Side-chain replacements in a minibinder against adenosylcobinamide kinase

How does a small protein grip a site made of strands and glycine-rich loops, where backbone groups lie among polar and nonpolar side chains? That is the problem posed by this site on adenosylcobinamide kinase from Lachnospiraceae. All structures and binding outcomes here are computed rather than measured.

The target, possibly one domain of the enzyme: MILIIGGAYQGKQSYASKTYNLTDPDWKDGQTCTIEDLKTAKAVHHFHSFIRRELEEGGSVRDLAEMIWKENPDLIIVTDEVGYGIVPMDAKDREWREACGRVCTKLAAHAAQVVRVCCGIGTQLK

The starting 64-residue binder: SHPSDLIEEILDIDKHPGHSKEQLKQRATKNVRENPAFKHLQSIKFRVIRRADGSRWLIITIAD

Predicted structure:
């Protein structure tokens, strides 16, 4: 499992594609993909959006990291670092921000690599 | 409402021992210039800071 994090628009997906030799068909989009896609995909981006969708649909993401680790331990996961800066005023945004933090902490514990991307430059954190 | 006119990012220089700070600046500049999300931002500025633990950090400011 590889976790790629960083601010919006930092080139995380392009970094991952170059580094791990991925092409467009290898990617699932967290804005639209299903949980079944996560079990078979090589890579997913916008993972913070997948978490938002699950919460908005009334689902739980508590076991999401463990499910991915069990079902697809080689998945490459690209996500924005949600939770930097201003505390959201909306209760749903706070729930989402906290959920992203909890899920990503669990993903990082399982990951063989954690990389933060800044202006297209990857820094290995783990 | 998005502060799209100013982006500030930080990069730990000491985690890139195979690259000088000048090489990191050149890579960041190339990547920003090639990124469509930053097409409207023409200014890229760099500042180096040293944290209390002695680590060196590159501050990258992208603005119009």
């Amino acid at each position: 499992m590889i976790l790629i994090i960083g601010g919006a628009y930092q080139g995380k997906q392009s970094y991952a594609s170059k580094t791990y030799n991925l092409t467009d068909p290898d990617w699932k989009d967290g804005q639209t993909c299903t949980i079944e896609d996560l079990k078979t995909a090589k890579a997913v981006h916008h993972f913070h959006s997948f978490i938002r969708r699950e919460l908005e649909e009334g689902g739980s993401v508590r076991d999401l990291a463990e499910m991915i680790w069990k079902e697809n331990p080689d998945l490459i996961i690209v996500t924005d670092e949600v939770g930097y800066g201003i505390v959201p005023m909306d209760a749903k945004d706070r729930e989402w921000r906290e959920a992203c933090g909890r899920v990503c902490t669990k993903l990082a514990a399982h990951a063989a690599q954690v990389v933060r991307v800044c202006c297209g430059i990857g820094t290995q954190l783990k | 409402s998005h502060p799209s006119d100013l982006i500030e990012e930080i990069l730990d220089i000491d985690k890139h021992p195979g690259h000088s700070k000048e090489q990191l600046k050149q890579r960041a500049t190339k990547n920003v210039r090639e990124n469509p999300a930053f097409k409207h931002l023409q200014s890229i500025k760099f500042r180096v800071i040293r944290r209390a633990d002695g680590s060196r950090w590159l501050i990258i400011t992208i603005a119009d």

Each mutant is made from, and compared with, the best design so far, called the incumbent. Replacements are always in the binder.

1. Q: Is the I10→S mutant predicted to be a stronger binder? A: Yes, much stronger, and it becomes the incumbent. In the binder's first strand, isoleucine only grazes target C118, whereas serine makes a backbone hydrogen bond with target R116. The smaller side chain may let the strand settle into a better bonding position.

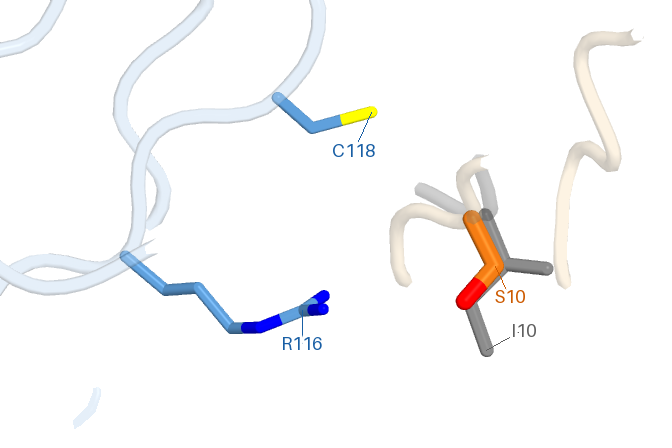
I10→S beside target R116 and C118, with the old side chain gray, the new one orange and target residues blue. The close-ups each come from a single predicted structure, whose polar contacts are dashed; the text follows the consensus of the predictions, so the two can differ.

2. Q: True or false: E9→L with A28→S would boost predicted affinity. A: False; it falls sharply. Binder E9, in the first strand, hydrogen-bonds to target Q10 and Y84 and forms a salt bridge with R116. A28, in the binder's helix, just brushes target C119 and I121. The mutant cannot be placed reliably on the target. Losing the glutamate's polar bonds is a plausible cause, though the serine may contribute.

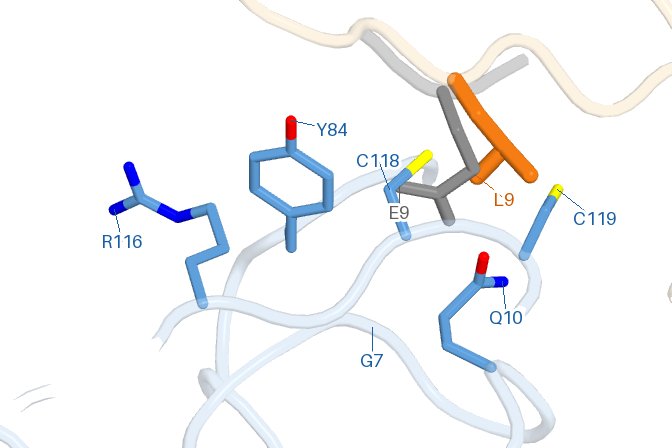
E9→L with target Q10, Y84, R116 and their neighbors.

3. Q: What happens to modelled binding if we go with H16→L and H40→D? A: It gets weaker. The binder's loop residue H16 hydrogen-bonds to target T123 and rests against it, while leucine only skims that stretch. Binder L24 gains contact with target I121, and position 40 has no lasting contact either way, so the lost hydrogen bond is a reasonable suspect.

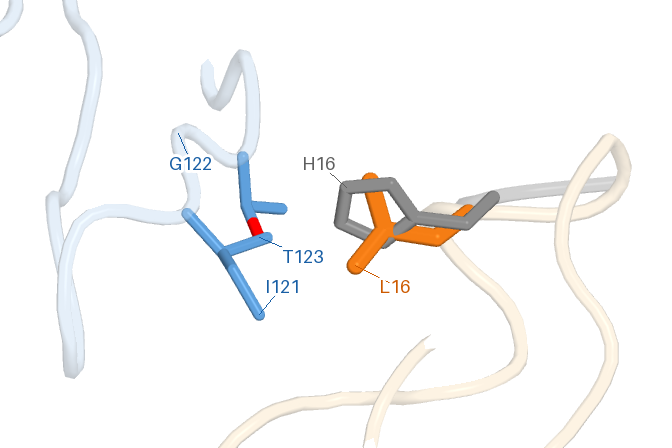
H16→L beside target I121, G122 and T123.

4. Q: Is the mutant with E9→M and K15→M expected to bind more strongly? A: No, far more weakly, and no dependable bound structure emerges. Methionine cannot reproduce E9's bonds to target Q10, Y84 and R116. The binder's loop residue K15 had lain against target T123 and L125, so either replacement could matter.

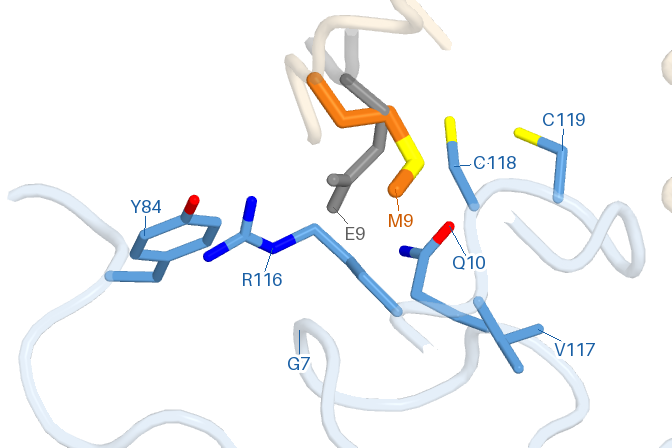
E9→M amid target residues including Q10, Y84 and R116.

5. Q: True or false: I7→Q with H16→T would raise computed affinity. A: False; it drops steeply. Glutamine loses I7's faint touch on target Q10. Threonine keeps a hydrogen bond to target T123 but loses histidine's packing, hinting that the bond alone may be insufficient. New contacts, from binder S1 to target Y9 and binder L24 to target I121, do not compensate.

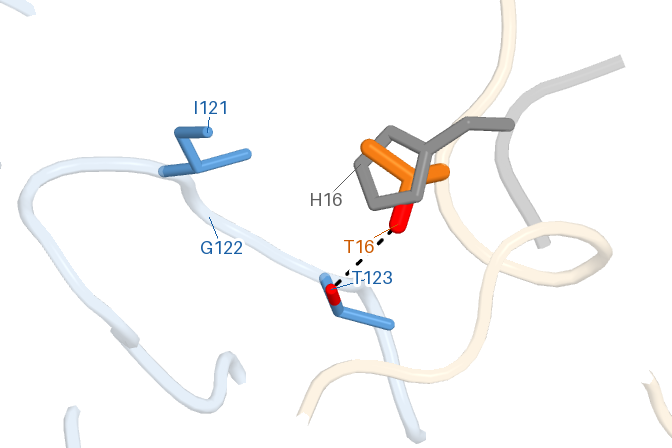
H16→T beside target I121, G122 and T123.

6. Q: What happens to predicted binding with V32→W and I62→W? A: It gets much weaker. The binder's helix residue V32 sits against target C119, which I62 in its third strand lightly touches. Two tryptophans may overcrowd that space, although the mutant's placement is too uncertain to tell.

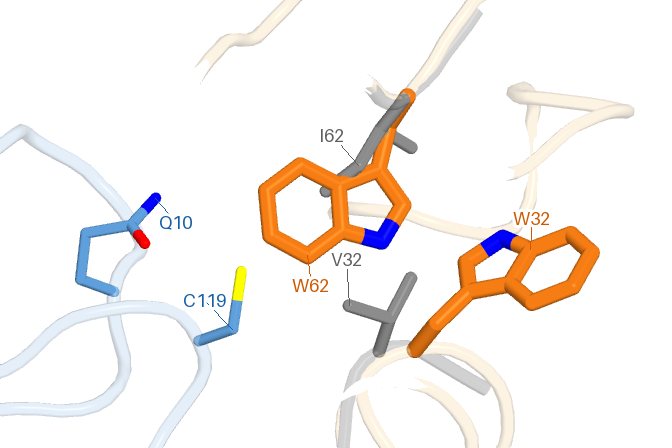
V32→W and I62→W, laid onto the earlier design's pose, with target Q10 and C119.

7. Q: Is the mutant with D5→R and R27→E a stronger binder in the model? A: Yes, stronger, and both replacements carry forward. Binder position 5, in the first strand, has no persistent target contact before or after, and position 27, in the helix, leans on target I121 either way. The contacts do not explain the gain.

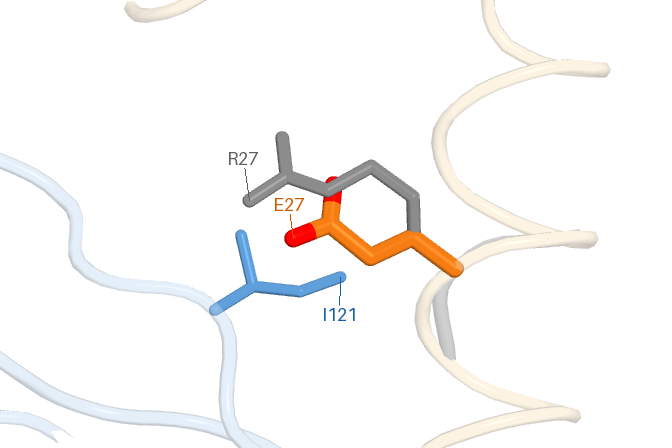
R27→E next to target I121.

8. Q: True or false: E9→H with I62→V would increase expected affinity. A: False; it goes far down, and the binder has no well-defined bound position. E9 had packed against target Q10 and paired with R116, a salt bridge that histidine cannot supply. Valine also shortens a side chain at the edge of target C119, so the blame cannot be assigned cleanly.

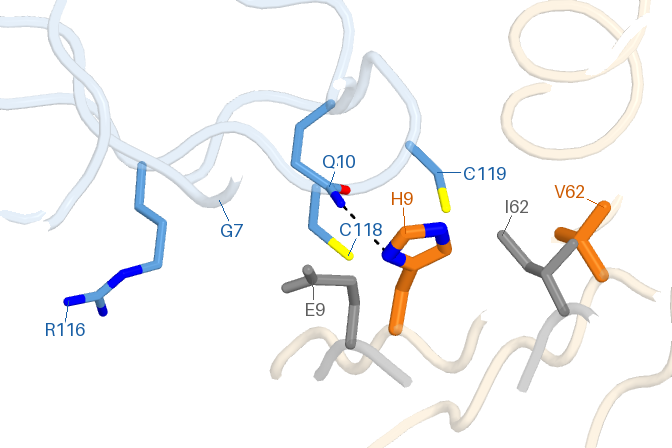
E9→H and I62→V with target Q10, R116, C118 and C119.

9. Q: What happens to computed binding if we choose D12→P and A63→L? A: It improves, making this the incumbent. Proline, in the first strand, meets target T123, where aspartate had no steady contact. Position 63, in the third strand, stays off the interface. Binder R5 and I7 now pack against target Y9, with R5 also hydrogen-bonding to it, while binder K15 leaves target L125. The first strand may be better seated, though neither replacement is tested alone.

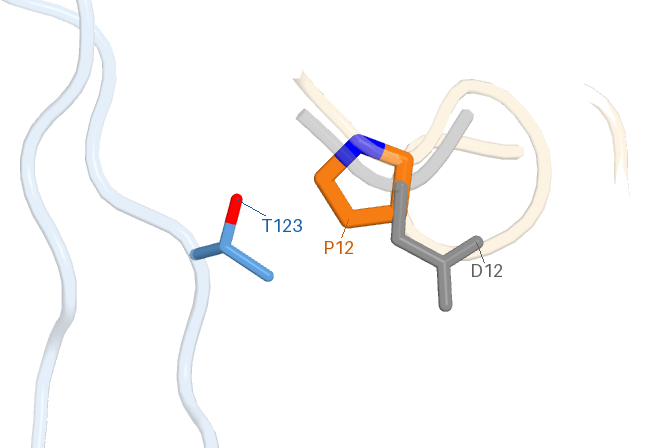
D12→P next to target T123.

10. Q: Is the mutant with R5→I and K15→T predicted to bind more tightly? A: No, it is weaker. Isoleucine gives up arginine's hydrogen bond and packing with target Y9, and threonine scarcely reaches target T123, where lysine had rested. Both positions may benefit from a long side chain.

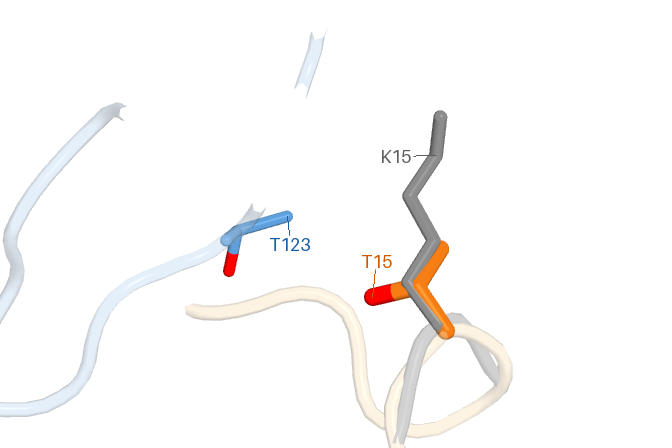
K15→T next to target T123.

11. Q: True or false: A37→D with D64→I would boost modelled affinity. A: False; it goes down. Binder loop position 37 contacts target Y9 as either residue, and position 64, at the chain's end, makes no stable contact. Holding a carboxylate against an aromatic ring may be costly, but the contacts alone do not settle this.

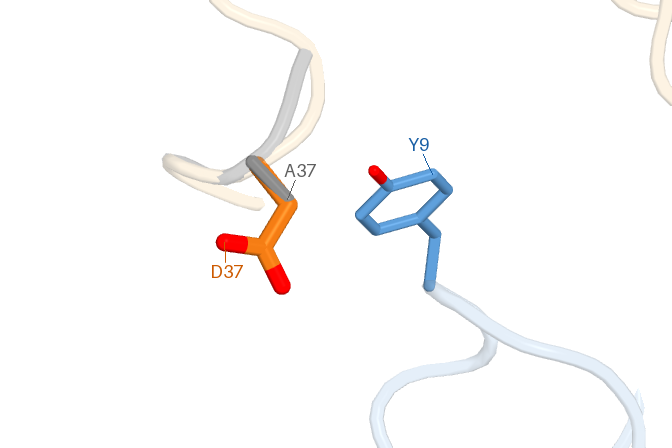
A37→D next to target Y9.

12. Q: What happens to predicted binding with E27→Y and I60→W? A: It weakens greatly. Tyrosine keeps the contact with target I121, while tryptophan, in the third strand, spreads from target C119 onto C118. The binder shifts: its H16 reaches target I121 and its N31 bonds to target Y9 and Q10, but its R5 and I7 lose Y9. The added bulk may push it out of a better fit.

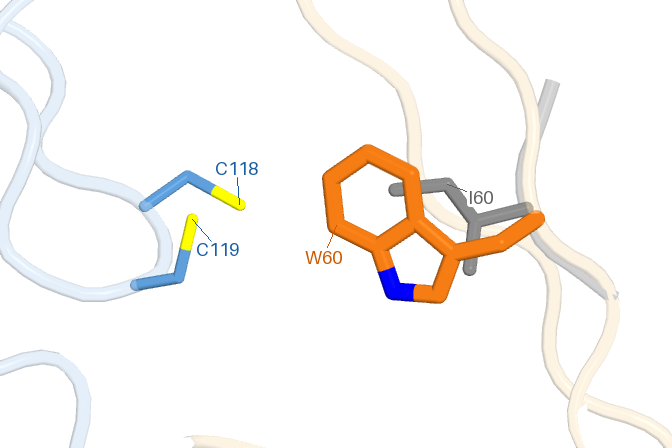
I60→W with target C118 and C119, the old binder laid onto the new pose.

13. Q: Is the E27→K mutant expected to be a stronger binder? A: No, it binds about as well, and the incumbent keeps E27. Both residues lie against target I121, suggesting that this contact uses the side chain's carbon stem and depends little on charge.

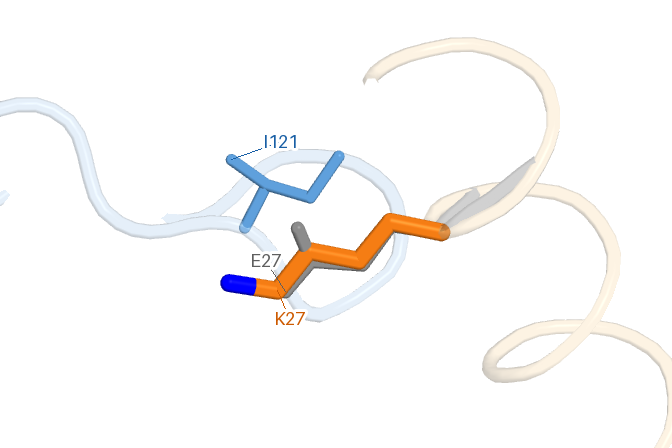
E27→K next to target I121.

14. Q: True or false: H16→Y would lift predicted affinity. A: False; it falls a long way. Tyrosine touches target I121 and hydrogen-bonds to T123 and the backbone of G122 and T123. However, binder positions 12, 15 and 16 all stop packing against T123. The larger ring seems to trade a snug loop for bonds that are worth less.

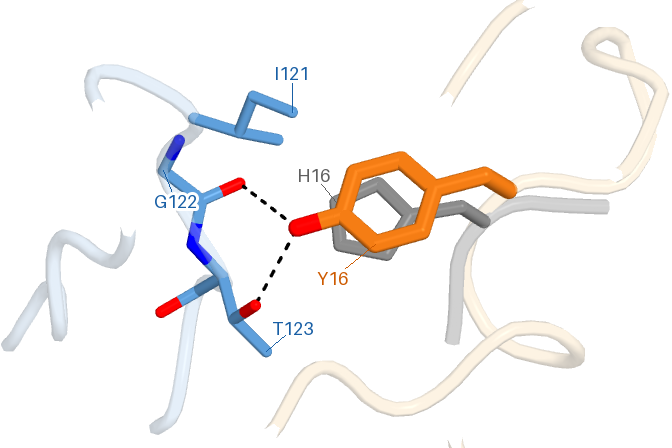
H16→Y beside target I121, G122 and T123.

15. Q: What happens to modelled binding if we go with E9→N and N31→Q? A: It gets far weaker. In this incumbent E9 simply packs against target Q10, and asparagine adds hydrogen bonds to Q10 and R116 and contact with C118. In the binder's helix, glutamine still touches target C119 and G120 but loses N31's hydrogen bond to the C119 backbone. That loss, the missing charge at position 9, or both may be responsible.

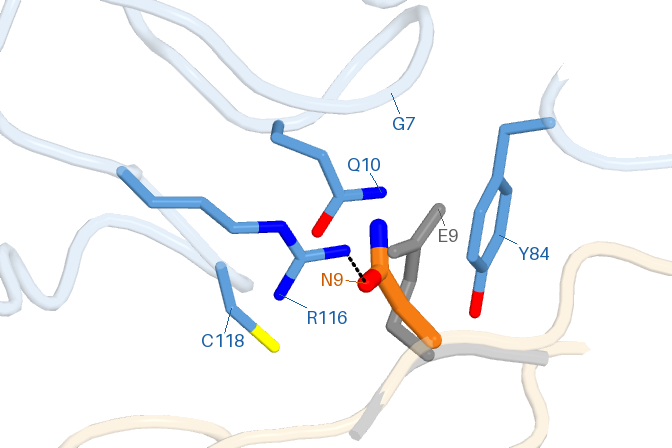
E9→N with target G7, Q10, Y84, R116 and C118.

16. Q: Is the L11→M mutant computed to bind more strongly? A: No, about equally, so L11 stays. Both side chains reach from the first strand to target C118 and I121, which appear to accept either of these similarly sized nonpolar residues.

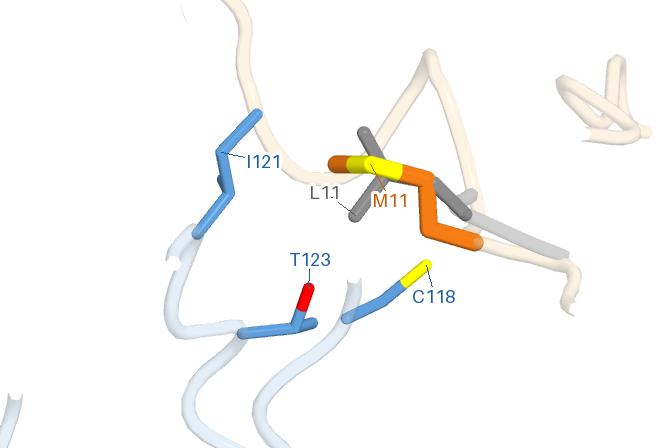
L11→M with target C118, I121 and T123.

The best design overall is mutant 9, predicted to bind far better than the start, with a confidently modelled interface. It carries D5→R, I10→S, D12→P, R27→E and A63→L.

Its sequence: SHPSRLIEESLPIDKHPGHSKEQLKQEATKNVRENPAFKHLQSIKFRVIRRADGSRWLIITILD

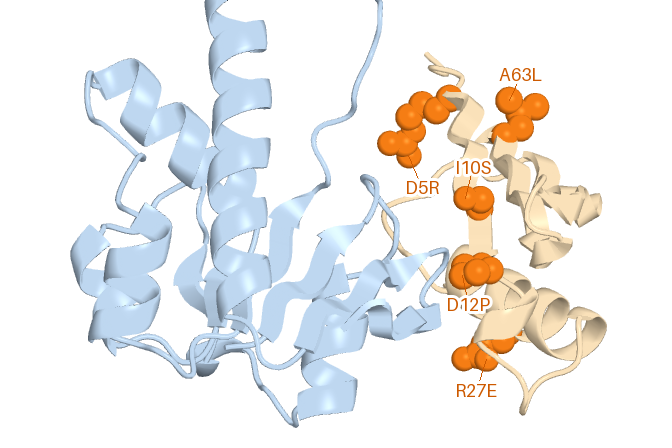
The final complex, with the target pale blue, the binder pale orange and side chains that differ from the start as orange spheres.

The predictions favor a binder that covers three patches of this target. Around target Y9 and Q10, they favor a long hydrogen-bonding arginine at binder position 5, nonpolar I7, A37 and F38, a bond from N35 to the target backbone, and glutamate at 9. Along target C118 to I121, they favor medium nonpolar side chains at binder 11, 32 and 60, with N31 bonding to the target backbone and either charge at 27. At target T123, they favor binder P12 and K15 for packing, and a histidine at 16 that both packs and bonds. A small serine at binder position 10 gives the one gain traceable to a single replacement.

The predictions disfavor tyrosine at binder position 16. On the less direct evidence of paired replacements, they also disfavor replacing E9, lengthening N31, shortening R5 and K15, placing aspartate at 37, and crowding target C119 with tryptophan.